User: What is the target, and where is the site?

Model: It is a DUF1877 family protein from Ornithobacterium rhinotracheale, possibly just one domain. The site combines its N-terminus, several acidic loops and neighbouring helices and strands.

User: Here are the target and a 77-residue minibinder.

Target: MGMCACYYLLNKEDELLNLSSKGEEELLDYIEENLSESEDLVDIDKMWDALHFVFTGSECGIDLENPLSIAVAGEIELEISDGLVALVSKEKIPQVVKALSEFDMPKALANFSMQKCKEAEIYPNIWDYEEELEEIREELQDAYNELLAFYQKAEEQGKSVLITIY

Starting binder: NEEIREALEALRAILRENGTLTFEQIMALIRLYMASERIGDEELIALAQEIRDEYMEFFEERNAKRGGKIKRSSDGF

Folding the sequences together gives this model.
Amino acid sequence: MGMCACYYLLNKEDELLNLSSKGEEELLDYIEENLSESEDLVDIDKMWDALHFVFTGSECGIDLENPLSIAVAGEIELEISDGLVALVSKEKIPQVVKALSEFDMPKALANFSMQKCKEAEIYPNIWDYEEELEEIREELQDAYNELLAFYQKAEEQGKSVLITIY
Amino acid sequence: NEEIREALEALRAILRENGTLTFEQIMALIRLYMASERIGDEELIALAQEIRDEYMEFFEERNAKRGGKIKRSSDGF
Repeated sequence: MGMCACYYLLNKEDELLNLSSKGEEELLDYIEENLSESEDLVDIDKMWDALHFVFTGSECGIDLENPLSIAVAGEIELEISDGLVALVSKEKIPQVVKALSEFDMPKALANFSMQKCKEAEIYPNIWDYEEELEEIREELQDAYNELLAFYQKAEEQGKSVLITIY
Repeated sequence: NEEIREALEALRAILRENGTLTFEQIMALIRLYMASERIGDEELIALAQEIRDEYMEFFEERNAKRGGKIKRSSDGF
């Protein structure tokens, strides 16, 4: 069950809300037909749960009071089976960009612990490979850099965001 | 051990009742599998794997009817 997180720029979040009310098949059709080949799509692979843990230090999952949690997992969840589809409203984007820009990623990665990820049961289950620590830090740094640039582009263009984890 | 078993059985019941799991329930299954591995309980590991396999059968049938729009590896957790 490998789940990757993808991030898409949206012009009109209201259309996705309407499609979701009609059923998940129509929502998934729209995403596949209109968004799957976007140039601005960001894919952070399976690193989303670890990045969320780096940002929040929390085992408790999504925290809608934390813009960093919203950045990874979204603000408004849409109803689907088999995964997560969520939105970040255009109005929330400035707070997300500010939080990402101010986050001390060098300090967080210096304190990063694979043992803590194992104890917190962070997906994916890779925390026993201690020789991989520096590669994992690099992947987390890259995921952060990509998300920051992505959200900055969303703010600059006045767009909202769609997140899929499936 | 008993809390993990109870949680896994609850997920199995939900899966059999609904034919699917929500994202939160999928993540709970994954975390319970990781917990079972961590304590080394072979019966709980096998139970989590059985539930994963049953879920993947429902998922693959459902996803094929949707034209395979959700891309997911069937390997592991």

Model: All structures and binding effects here are computed, not measured. Each trial mutates the binder and is compared with the running best, initially this starting design.

User: Verdict on L29Q with R52M?

Model: Strongly detrimental, as predicted. In the binder's second helix, Leu29 grazes the target's Met1, while Arg52 in the third packs against it. The variant has no reliable pose, so neither mutation can be singled out.

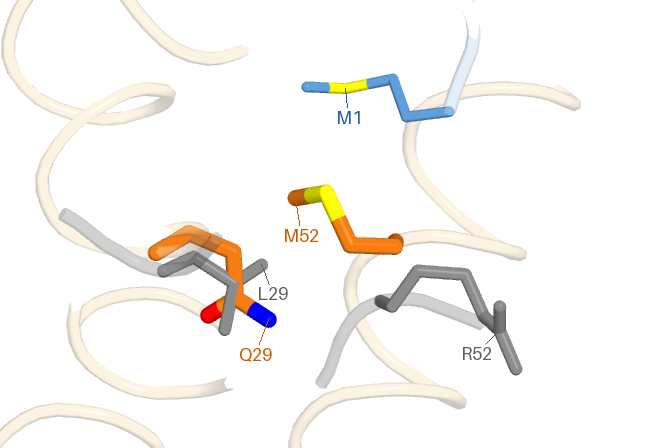
L29Q and R52M by target Met1, with old side chains gray, new ones orange and target residues blue. Dashes in these pictures mark polar contacts in a single prediction; a bond that most other predictions lack is treated as absent in the text.

User: How does predicted affinity change with R62K and I70Q?

Model: It falls sharply. Binder Arg62 forms a salt bridge with target Asp82, and loop residue Ile70 rests on target Leu28 and Tyr166. Lysine keeps the charge but reaches less far, and glutamine is polar. Either might matter, but no dependable pose emerges.

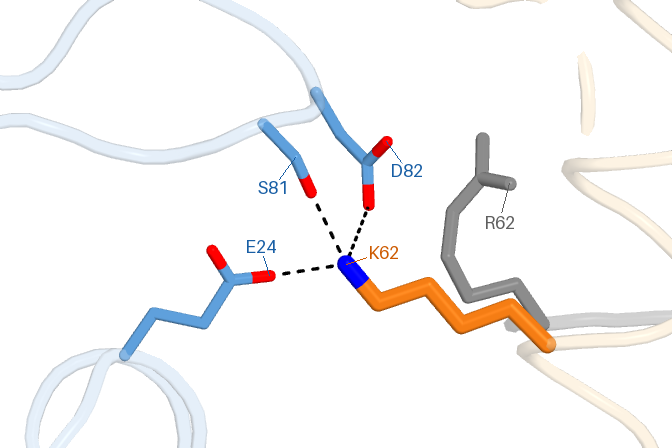
R62K with target Glu24, Ser81 and Asp82.

User: If you tried I30L and A35K, what would you anticipate?

Model: A steep decline in predicted binding. On helix 2, Ile30 lies against the target's Met1 and Tyr123, and Ala35 brushes its Glu121. Changed branching or added bulk may fit poorly, though the new pose is too uncertain to tell.

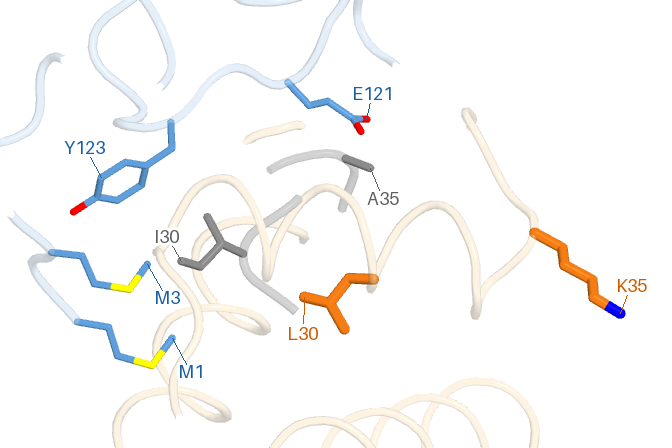
I30L and A35K overlaid on the earlier pose, with target Met1, Met3, Glu121 and Tyr123.

User: Verdict on E37H with R62Q?

Model: Very detrimental in the prediction, with no trustworthy pose. Binder Glu37 hydrogen-bonds to target Asn125, and glutamine cannot reproduce Arg62's salt bridge. Both Arg62 replacements fare badly, suggesting arginine matters, although neither comes alone.

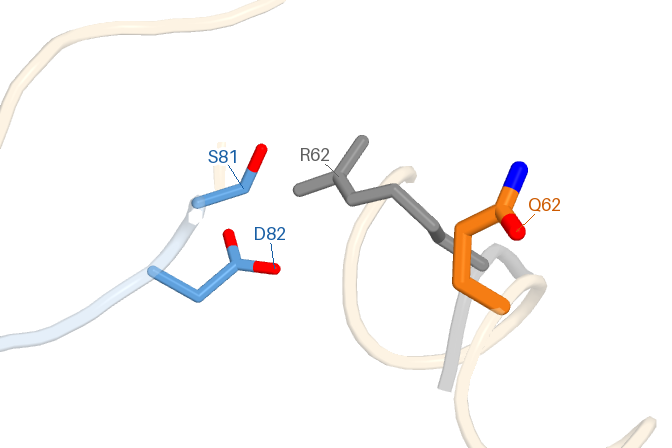
R62Q overlaid on the earlier pose, with target Ser81 and Asp82.

User: Describe the effect of Y55R and I70M.

Model: Predicted affinity falls. On helix 3, Arg55 trades tyrosine's hydrogen bond to target Asp82 for a salt bridge, still touching Met1. Binder Met70 keeps target Tyr166 but loses Leu28, and helix 2 sheds some packing. The new charge pair apparently cannot compensate.

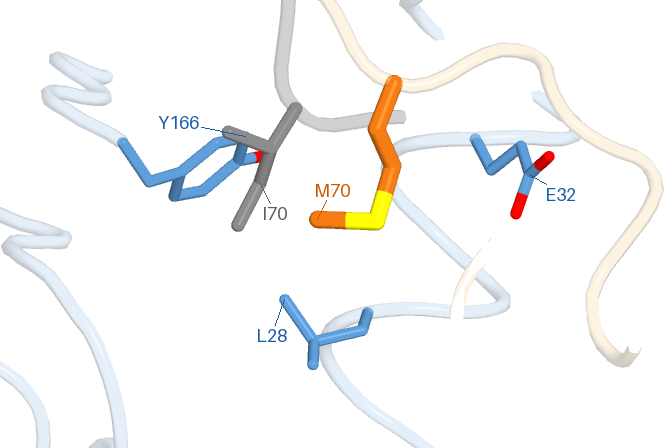
I70M with target Leu28, Glu32 and Tyr166, the old binder overlaid on the new pose.

User: What would you expect from F23V and F77W?

Model: A decline in predicted binding. Phe23, on helix 2, nestles among the target's Met3, Trp48, Gly83, Leu84 and Ile165; valine reaches only Gly83. Binder Trp77 keeps target Met1 and adds a backbone hydrogen bond to Tyr123. The underfilled hydrophobic pocket is the likelier cause.

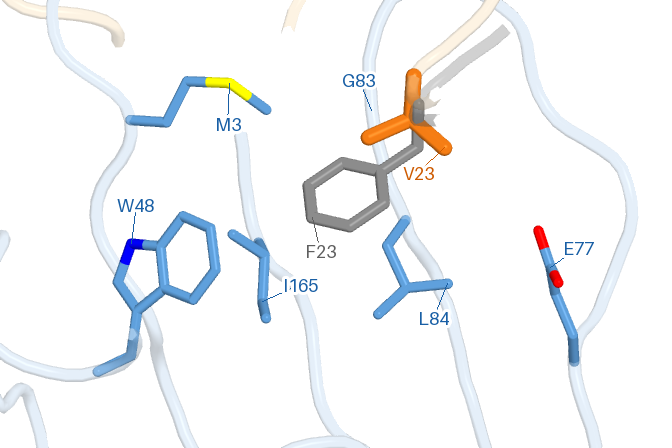
F23V with target Met3, Trp48, Glu77, Gly83, Leu84 and Ile165.

User: Verdict on R52N with G76D?

Model: Beneficial, by prediction, and both enter the running best. Asn52 largely lets go of target Met1. In the binder's tail, Asp76 exchanges glycine's backbone bond to Met1 for a salt bridge with target Lys46, while binder Phe77 gains a backbone bond to target Asn125. The tail may be better anchored.

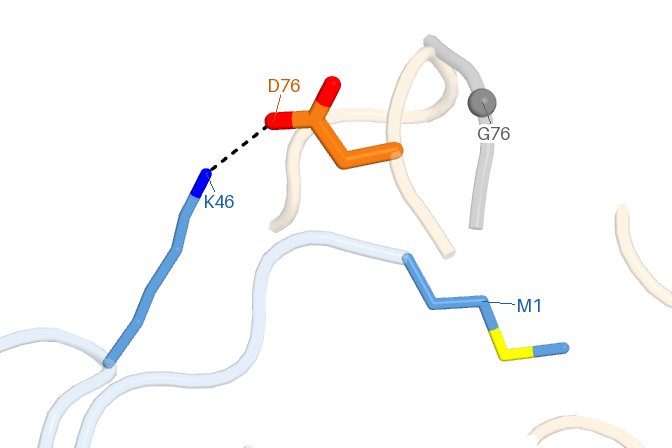
G76D with target Met1 and Lys46.

User: What happens with Y55K and K69N?

Model: Predicted affinity drops steeply. Binder Lys55 scarcely reaches target Asp82 and leaves Met1. Loop residue Lys69 pairs with target Asp29 and touches Glu32, whereas asparagine holds nothing steadily. Binder Arg66 also loses its Asp82 bridge, so weaker charge pairing is a plausible explanation.

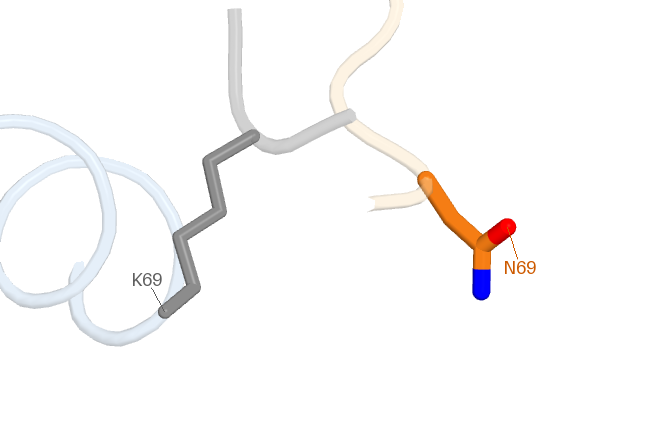
K69N, with the old binder overlaid on the new pose and no target residue near enough to draw.

User: And if you tried R72N and F77R?

Model: A large predicted decline. In the tail, Arg72 lies against the target's Gly2 and Met3 and hydrogen-bonds to its Asp82 backbone; Phe77 bonds to Asn125 through its own backbone. Without a credible new pose, the cause stays open.

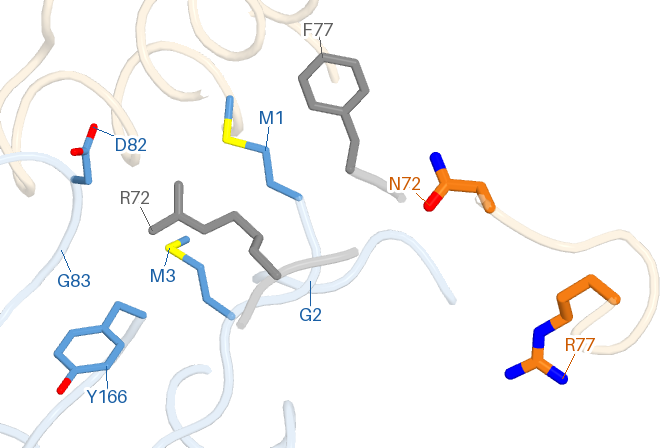
R72N and F77R overlaid on the earlier pose, with target Met1, Gly2, Met3, Asp82, Gly83 and Tyr166.

User: Verdict on I26L with R38H?

Model: Neutral, as modelled, so neither is kept. On helix 2, Leu26 retains the target's Met1 and Asp82 but loses Met3. His38 gives up arginine's salt bridge with target Glu121 and only grazes Lys118, suggesting that bridge is dispensable.

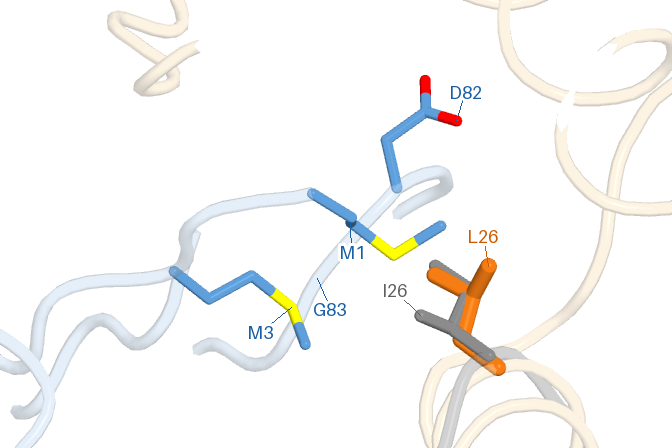
I26L with target Met1, Met3, Asp82 and Gly83.

User: Describe the change from L21F and D75F.

Model: Predicted affinity rises, and both join the running best. Loop position 21 keeps its backbone hydrogen bond to target Asp82, and tail position 75 still only skims target Met1. These contacts don't explain the gain, though removing a negative charge near an acidic surface could help.

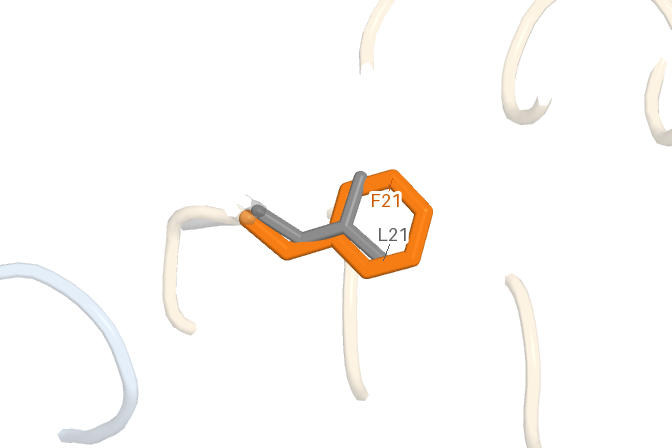
L21F, with no target residue near enough to draw.

User: What would you anticipate from T20N and M34F?

Model: A marked decline in predicted binding, with no reliable pose. Loop residue Thr20 touches target Ser81 and hydrogen-bonds to Asp82. Met34, on helix 2, fits against the target's Glu121, Ile122 and Asn125, where a rigid ring might not settle as flexible methionine does.

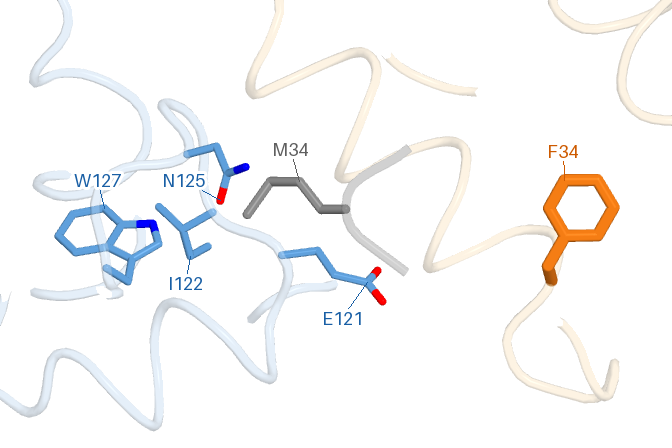
M34F overlaid on the earlier pose, with target Glu121, Ile122, Asn125 and Trp127.

User: Verdict on I26F with R72P?

Model: Beneficial in the prediction, and both carry forward. Of isoleucine's target partners, Phe26 keeps only Met3, and Pro72 has no lasting contact. Binder Thr20 shifts its hydrogen bond to target Ser81, while binder Met27 and Arg31 pick up target Tyr123 and Glu59, respectively. Helix 2 may sit better, or proline may stiffen the tail.

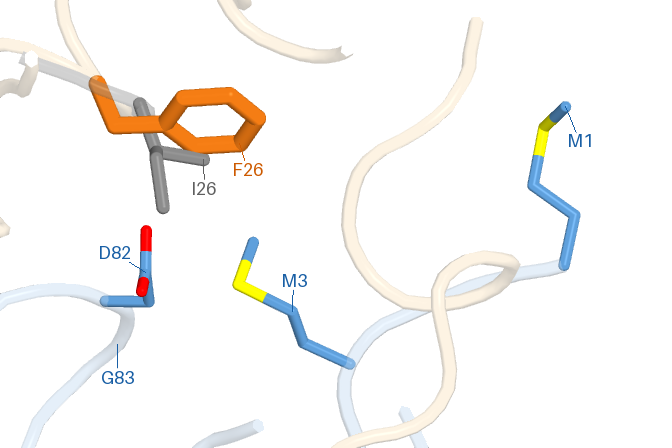
I26F with target Met1, Met3, Asp82 and Gly83.

User: How do M27W and R66F change things?

Model: Predicted affinity falls sharply. On helix 2, Trp27 keeps target Trp48 and loses Tyr123, but gains Gly61 and a hydrogen bond to Asp49. On helix 3, Phe66 forfeits arginine's salt bridges to target Glu24 and Asp82. Binder Arg31 also loses its bridge to target Glu59. Lost charge pairs probably outweigh the new packing.

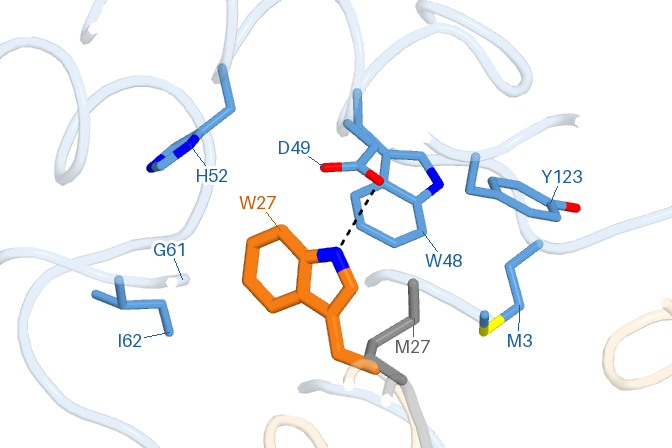
M27W with target Met3, Trp48, Asp49, His52, Gly61, Ile62 and Tyr123.

User: Suppose you tried F26R and D76G?

Model: A predicted decline. Binder Arg26 abandons target Met3, and binder Ile30 slips off target Tyr123. Position 76 now has no steady partner with either residue, which points tentatively to the lost hydrophobic ring at 26.

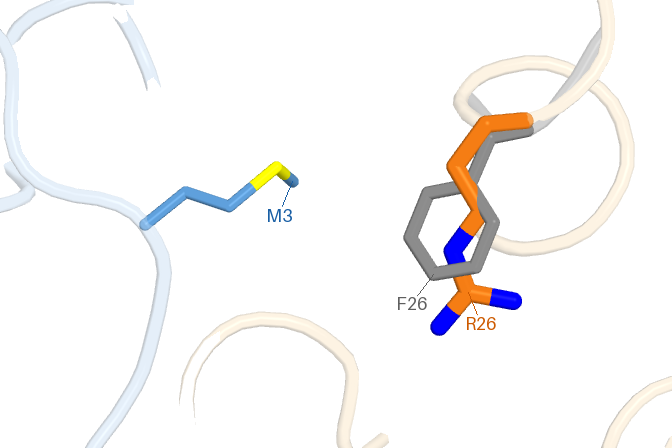
F26R with target Met3.

User: Verdict on A35G with R66V?

Model: Strongly detrimental, as predicted, with no dependable pose. Glycine removes binder Ala35's packing on target Glu121 and may loosen the helix. Valine cannot form Arg66's bridges to target Glu24 and Asp82.

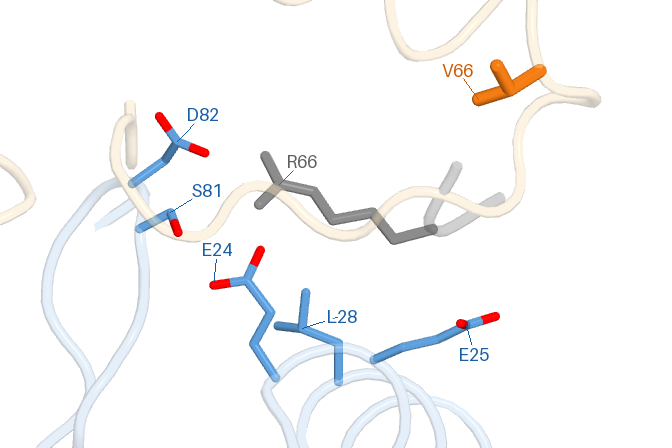
R66V overlaid on the earlier pose, with target Glu24, Glu25, Leu28, Ser81 and Asp82.

User: Which design is best overall?

Model: The one carrying L21F, I26F, R52N, R72P, D75F and G76D. It is predicted to bind far better than the start, with a confidently modelled interface.

Final binder: NEEIREALEALRAILRENGTFTFEQFMALIRLYMASERIGDEELIALAQEINDEYMEFFEERNAKRGGKIKPSSFDF

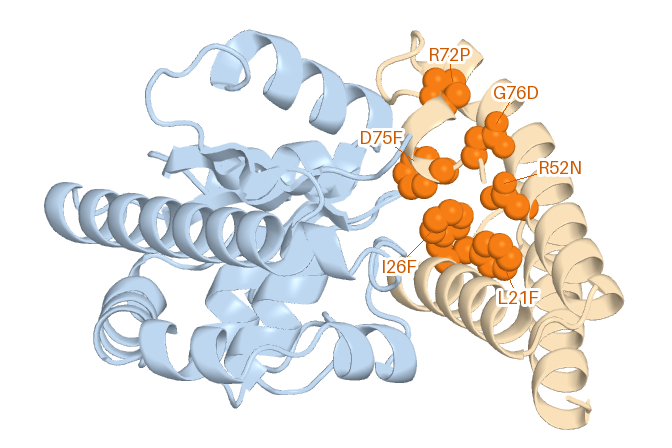
The final complex, target pale blue and binder pale orange, with side chains changed from the start as orange spheres.

User: What does this target want from a binder?

Model: The predictions favor a hydrophobic centre edged with positive charge, though paired mutations leave individual credit uncertain. Binder Phe23 fills the pocket by target Trp48, Leu84 and Ile165. Phe26 covers target Met3, Met27 and Ile30 meet target Tyr123, and Met34 meets target Ile122. Further along the binder, Ile70 and Phe75 both end up against target Tyr166.

Around this, binder Arg31 pairs with target Asp49 and Glu59, Arg62 with Asp82, Arg66 with Glu24 and Asp82, and Lys69 with Asp29 and Glu32. Binder Tyr55 adds a hydrogen bond to target Asp82.

The predictions argue against shrinking binder position 23, putting positive charge at 26 or 55, enlarging 27 or 34, and removing the basic side chains at 62, 66 or 69.